# Editing a minibinder against a Phytophthora assembly factor

The target is NADH dehydrogenase [ubiquinone] 1 alpha subcomplex assembly factor 3, from Phytophthora.

Target sequence: MLNGTAKVSITEYDEGGFVINNVNMRGGVALFSEIAMLWKPKRMEDITSEHLAVFTVANPPIEILILGCGERISHTLDPKLKEMLKVNGIVVEYLDTVNACATFNILNAEDRRVAAALLPYDPNAAPDVLEPSS

Starting binder: DINIFILLLESAFGNSKKYQKLVEKLKKGDITKKELDEIIEKFKENYGGIFEEFIRRVLEALQ

The predicted pose of the binder on its target:
């Protein structure tokens, strides 16, 4: 929905999604400076290298990835995933999703090279998005 | 790189029946060139700025 016409800012959130520049997005989101996209993982354990690789292909390059871990930070990424991001110049900052929203808004407004990968606060409140074909 | 591109398309078009069908055809290798061009043009309309270099690289690999 957001097409790179204005800086992304998360204006509201609830248990299952986010309101970003007045667009209601249900489920997890991947945010860049001017782009918001749906992001399939609902929990930390759902995150794969391919889910994270979308952050490695942006130009200009991302330097900071804010990872919103849901309601509470229970664990961090598999070390192999963190290393994959590191070799692409990306440092991960782990926050609960609520604090991640605020932190992303601040850093993005300051024109930092930041992206966000935000899990929904409650994975059970988020609908499945991007369902695989049967 | 094609797997990453497919994930980007799924993120962009998850709520569009038309484009979701085209993404599924791409995943199966059953997509025509016309269909591929259509989905790439639509993606670029909405998301082309920061992904433009990556899209170029993917298209070169598909050639």
């Amino acid at each position: 929905m957001l097409n790179g016409t204005a800086k992304v800012s998360i204006t509201e959130y609830d248990e299952g999604g986010f309101v970003i520049n007045n667009v209601n997005m249900r489920g997890g989101v991947a945010l860049f400076s001017e782009i918001a996209m749906l992001w399939k993982p609902k929990r930390m354990e759902d995150i794969t290298s391919e889910h994270l690789a979308v952050f490695t292909v942006a130009n200009p390059p991302i330097e900071i990835l804010i990872l919103g871990c849901g309601e509470r930070i229970s664990h961090t990424l598999d070390p192999k995933l963190k290393e994959m991001l590191k070799v692409n110049g990306i440092v991960v900052e782990y926050l609960d999703t609520v604090n991640a929203c605020a932190t992303f808004n601040i850093l993005n407004a300051e024109d930092r090279r930041v992206a966000a990968a935000l899990l929904p606060y409650d994975p059970n409140a988020a609908p499945d998005v991007l369902e695989p074909s049967s | 790189d094609i797997n990453i591109f497919i994930l980007l398309l799924e993120s962009a078009f998850g709520n569009s029946k038309k484009y979701q069908k085209l993404v599924e055809k791409l995943k199966k290798g059953d997509i025509t060139k016309k269909e591929l061009d259509e989905i790439i043009e639509k993606f670029k309309e909405n998301y082309g700025g920061i992904f433009e270099e990556f899209i170029r690289r993917v298209l070169e690999a598909l050639q």

Every structure and every effect on binding described here comes from computation, not experiment.

## Step 1

What does N46D+E53Q do to the starting binder?

Prediction: The pair is expected to be neutral. Asp46 loses Asn46's faint contact near the target's N-terminus, and Gln53 still touches target Asn59 but lacks Glu53's hydrogen bond, suggesting that neither interaction matters much. The starting binder remains the working design.

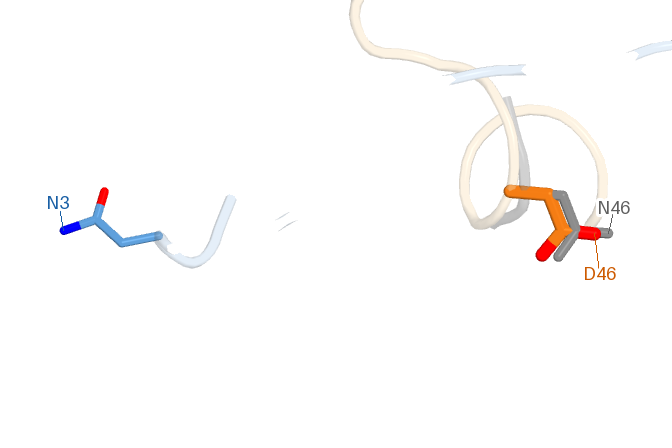
N46D beside target Asn3, with the old side chain gray, the new one orange and the target blue. Only one of the repeated predictions is pictured each time, with dashes for its possible hydrogen bonds; some don't hold up in repeat predictions, and the text doesn't count them.

## Step 2

How does L7V+N15Y affect binding?

Prediction: It is predicted to improve binding, and both edits are kept. Leu7 met only target Glu50, whereas Val7 also meets His51 and Val54. Asn15 grazed target Leu38, while Tyr15 rests against Leu38 and Glu131 and hydrogen-bonds to the Arg26 backbone. Either broadened contact could explain the gain.

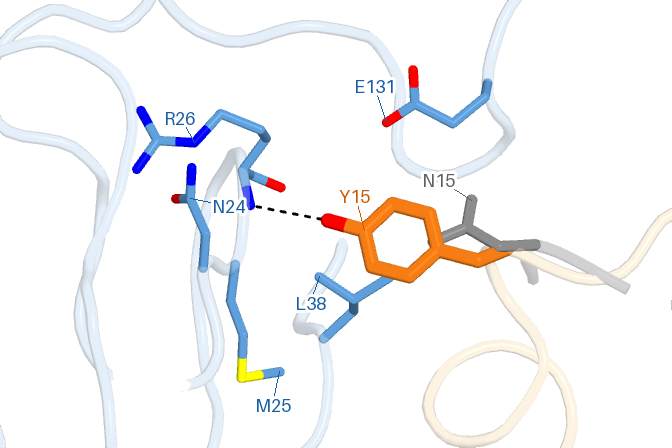
N15Y with target Arg26, Leu38 and Glu131.

## Step 3

What follows from I4G+G14L?

Prediction: A far weaker binder is expected, and the edits are dropped. The variant cannot be placed reliably. Glycine removes the side chain covering target Ala53, Val54 and Val57 and may loosen the first helix, while Leu14 might crowd target Leu38.

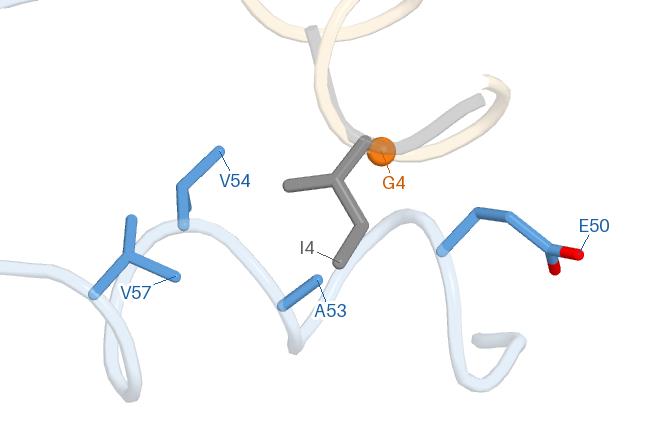
I4G with target Ala53, Val54 and Val57.

## Step 4

How does D1S+E41N compare with the working design?

Prediction: It is predicted to be beneficial and is carried forward. Two negative charges disappear, but neither position steadily touches the target before or after, so contacts do not explain the gain.

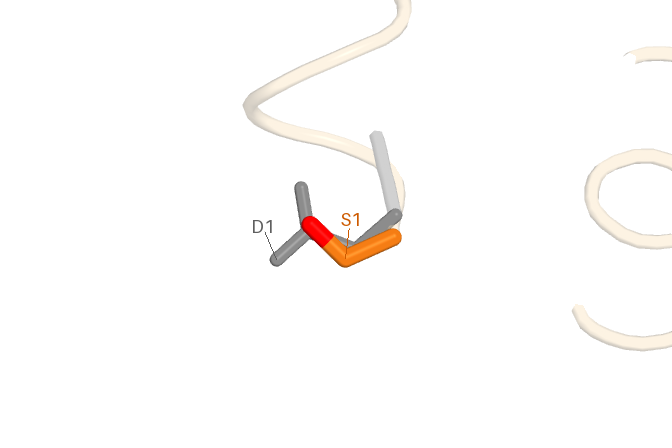
D1S, with no target residue close enough to draw.

## Step 5

What is the effect of S11I+Y15N?

Prediction: The pair is predicted to impair binding severely and is discarded. No dependable complex emerges. Ser11 lay against target Met37 and hydrogen-bonded to the Leu38 backbone through both side chain and main chain. Isoleucine lacks the hydroxyl and may not fit, though Tyr15's ring is lost too.

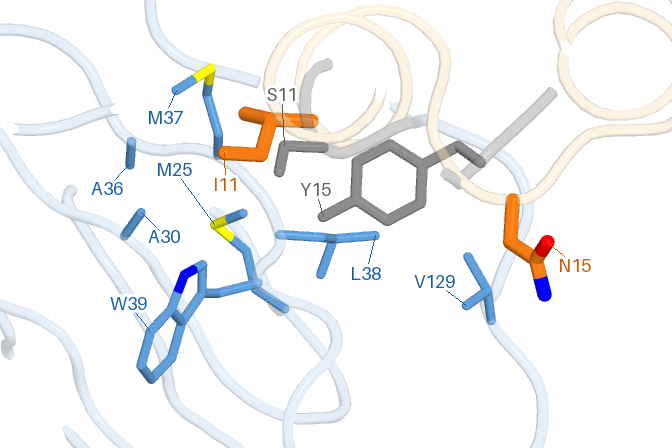
S11I+Y15N laid onto the earlier pose, near target Met37, Leu38 and Trp39.

## Step 6

How does V7E+S11M+Y47L+F51V fare?

Prediction: It is expected to be a much weaker binder and is set aside. Its placement is uncertain, but Glu7 would put an acid beside target Glu50, and Met11 removes the serine hydroxyl. The binder also loses two rings that together covered target Phe32, Ile35, Met37, Val57 and Ala58. Any of these could contribute.

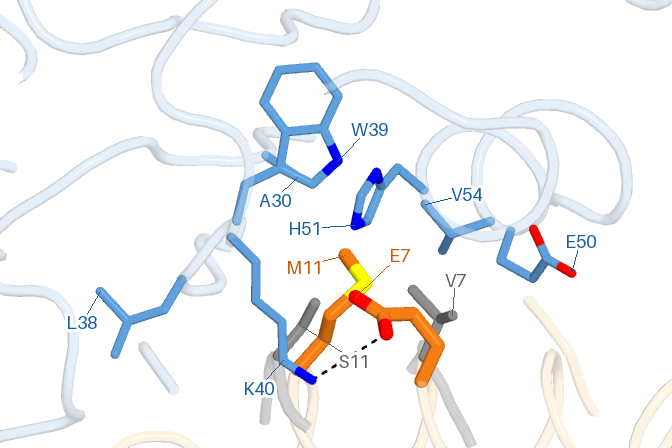
V7E+S11M with target Leu38, Glu50, His51 and Val54.

## Step 7

What happens with E10D+Y15F?

Prediction: The pair is predicted to be strongly deleterious and is not kept. Asp10 gains a salt bridge to target Lys40, where Glu10 had no steady partner, and Phe15 retains target Leu38 while adding Val129. These contacts leave the loss unexplained.

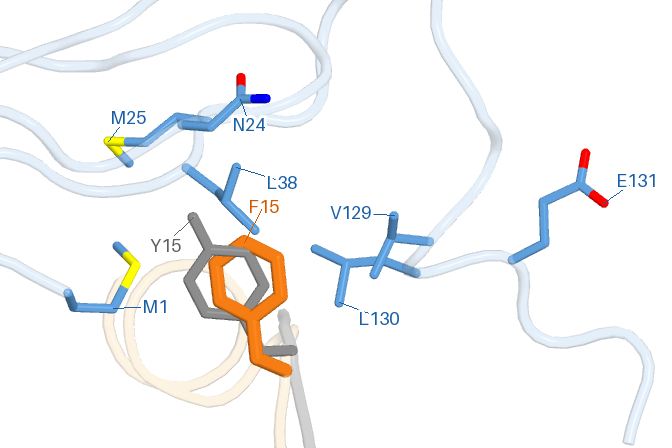
Y15F with target Leu38, Val129 and Leu130.

## Step 8

What does N3K+I4V+G49H+I50V do?

Prediction: A stronger binder is expected, and all four edits join the working design. Lys3 and Val4 now lean on target Glu50, whose charge may suit the lysine. His49 reaches target Ile35, which glycine did not. Val50 gives up target Phe32 but keeps Ile35, Ala58 and the main-chain hydrogen bond to Asn59. No single edit can be credited.

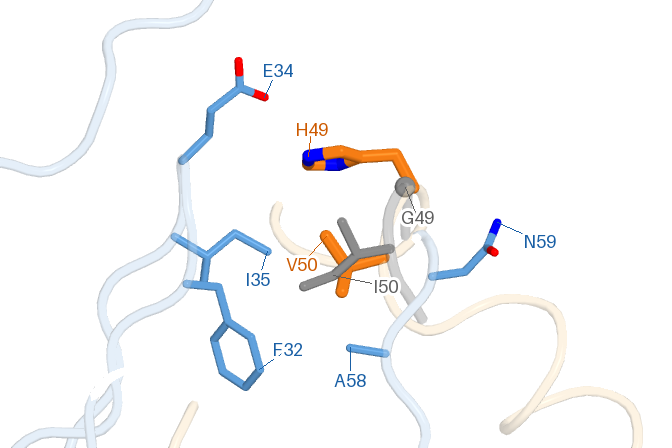
G49H+I50V with target Phe32, Ile35, Ala58 and Asn59.

## Step 9

How does binding respond to V4M+G14F+V50Q+F51W?

Prediction: It is predicted to be greatly impaired, so the working design stands. No reliable arrangement is found. All four residues grow, and Trp51 may overfill Phe51's site among target Phe32, Met37, Val57 and Ala58. Gln50 would also bring a polar group to nonpolar target Ile35.

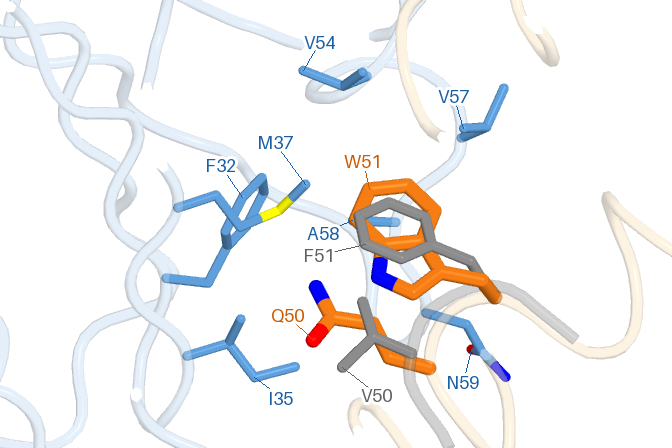
V50Q+F51W with target Phe32, Ile35, Met37 and Val57.

## Step 10

What comes of K3N+L8Y+E10Y+Y15F?

Prediction: This variant is expected to be a far weaker binder and is dropped. Its binding geometry is unresolved. Tyr8 may be too large for Leu8's place against target Met37 and Val54. The edits also remove the positive charge near target Glu50 and the Tyr15 hydroxyl, which can bond to target Arg26.

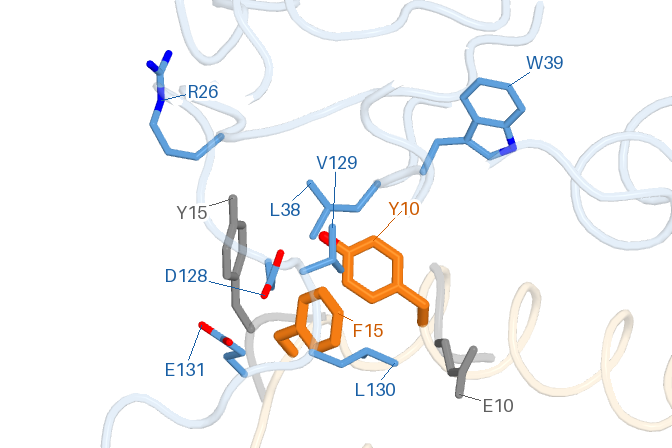
E10Y+Y15F laid onto the earlier pose, near target Arg26, Leu38 and Leu130.

## Step 11

How does S11N+G14A+V23I+V50F perform?

Prediction: It is predicted to be highly deleterious and is discarded. Asn11 still touches target Met37 and Leu38 but loses both of serine's hydrogen bonds, a plausible cause. Phe50 trades target Ala58 for Phe32 and Glu34, which may also matter. Ala14 meets target Leu38, and Ile23 stays off the interface.

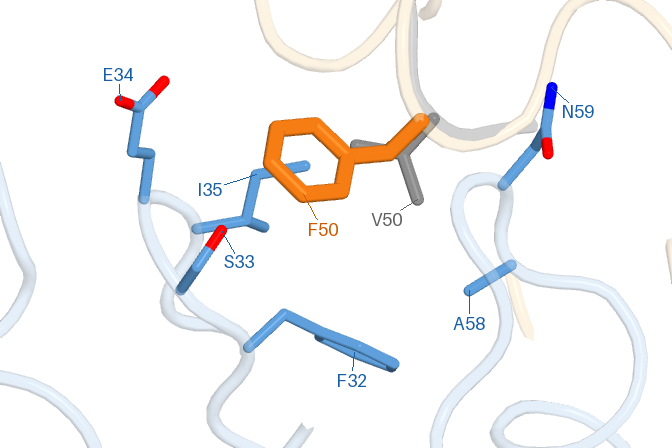
V50F with target Phe32, Glu34, Ile35 and Asn59.

## Step 12

What is the effect of G14A+Y15N?

Prediction: Binding is expected to be about unchanged, and the working design stays. Asn15 loses the hydrogen bond to target Arg26 and most contact with Leu38, which Ala14 now touches. This tolerance suggests that Ser11's replacement was the main problem in step 5, although here its main-chain bond lapses without evident cost.

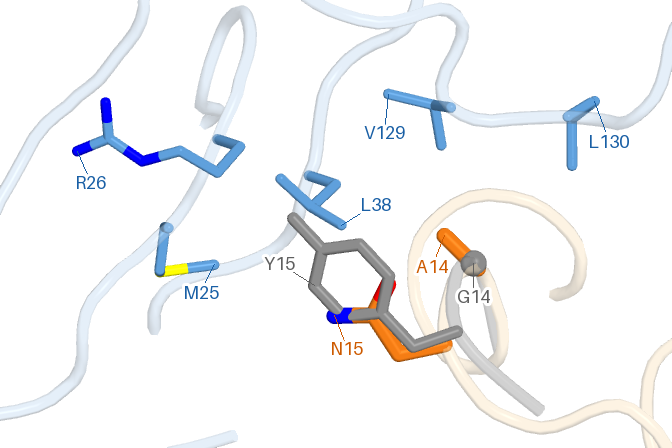
G14A+Y15N with target Arg26, Leu38 and Leu130.

## Step 13

What does V4N+A12L do to binding?

Prediction: The pair is predicted to impair it sharply and is left behind. The binder has no trustworthy placement. Asn4 would put a polar amide where valine covered target Ala53 and Val54, and Leu12 may crowd target Met37, which alanine only brushed.

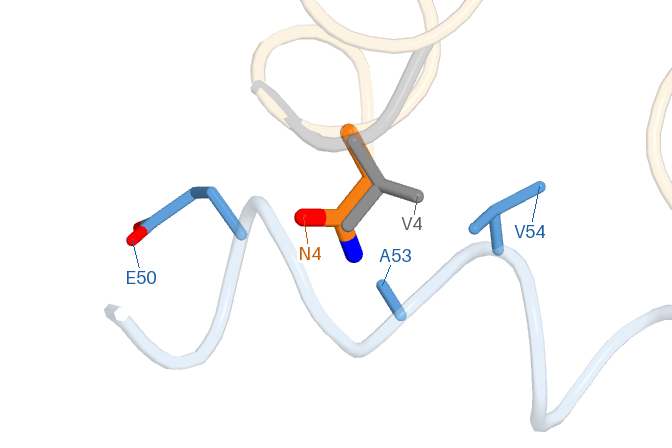
V4N with target Glu50, Ala53 and Val54.

## Step 14

How does Y15N+Q20M fare?

Prediction: It is predicted to improve binding, and both edits are adopted. Asn15 again gives up the bond to target Arg26, and Met20 loses Gln20's slight contact with target Leu130. Binder Phe43 newly meets target Met37, which may help, but the edited residues' own contacts do not account for the gain.

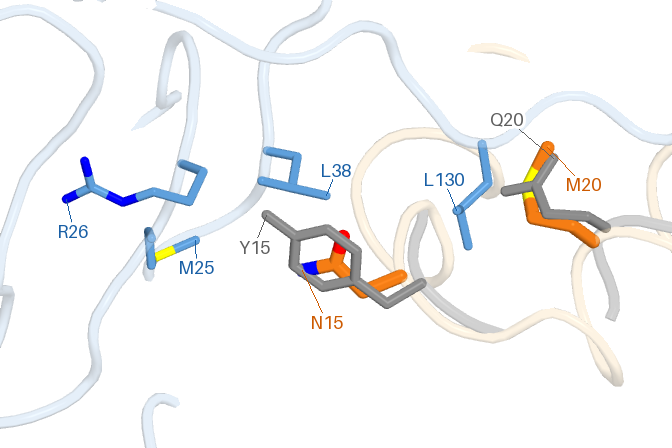
Y15N+Q20M with target Arg26, Leu38 and Leu130.

## Step 15

What results from L8F+G14N+S16G+F54V?

Prediction: A much weaker binder is expected, and the edits are not retained. The complex is too uncertain to read. Phe8 may crowd target Met37 and Val54, Val54 of the binder may fall short of target Val57, and the other edits could reshape the loop.

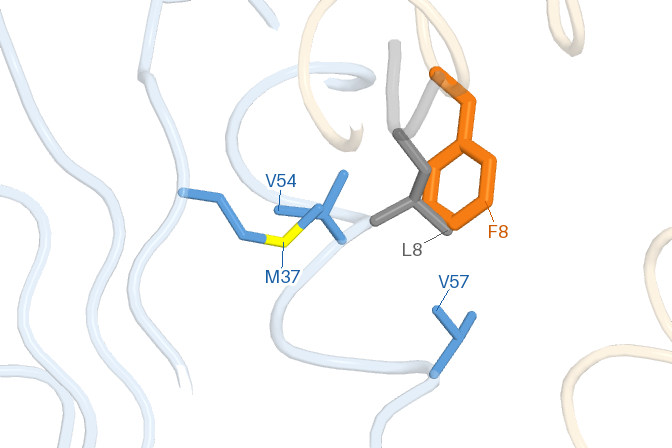
L8F laid onto the earlier pose, near target Met37, Val54 and Val57.

## Step 16

How does V4S+A12Y+H49F+F51Y compare with the working design?

Prediction: It is predicted to be strongly deleterious and is dropped. No clear binding mode emerges. Ser4 and Tyr51 would bring hydroxyls to largely nonpolar contacts, and Tyr12 adds bulk near target Met37, but these possible causes cannot be separated.

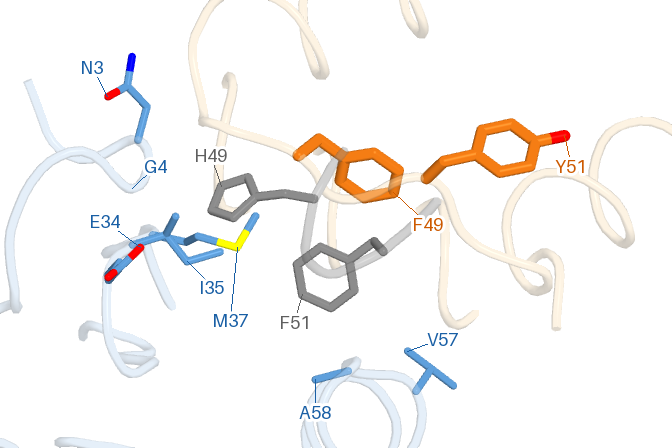
H49F+F51Y laid onto the earlier pose, near target Ile35, Met37 and Val57.

## What this target wants

The best design comes from step 14 and is expected to be a far stronger binder than the start. It carries D1S+N3K+I4V+L7V+Q20M+E41N+G49H+I50V, with position 15 back to asparagine.

Final binder: SIKVFIVLLESAFGNSKKYMKLVEKLKKGDITKKELDEIINKFKENYGHVFEEFIRRVLEALQ

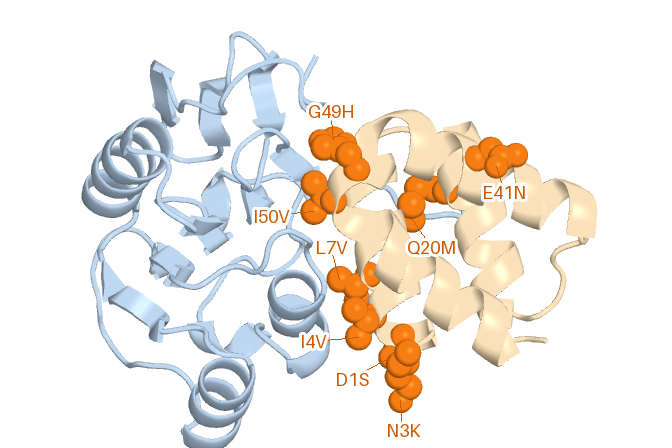
The final complex, with the target pale blue, the binder pale orange and side chains that differ from the start as orange spheres.

On the binder's first helix, the predictions favor aliphatic side chains, Val4, Val7 and Leu8, around target Val54, with Lys3 beside target Glu50. They also favor small, hydrogen-bonding Ser11 against the target's Leu38 backbone.

On the third helix, the favored design lays aromatic Phe43, Tyr47, Phe51 and Phe54 across the nonpolar patch of target Phe32, Ile35, Met37, Val57 and Ala58. Compact Val50 shares that patch and bonds through its backbone to target Asn59. Binder position 15 needs no ring.

The predictions disfavor variants that replace Ser11 or Phe51, put glycine or a polar residue at position 4, or add large side chains at 8, 12, 14 or 50. Because every step combines edits, these preferences for individual positions remain inferences.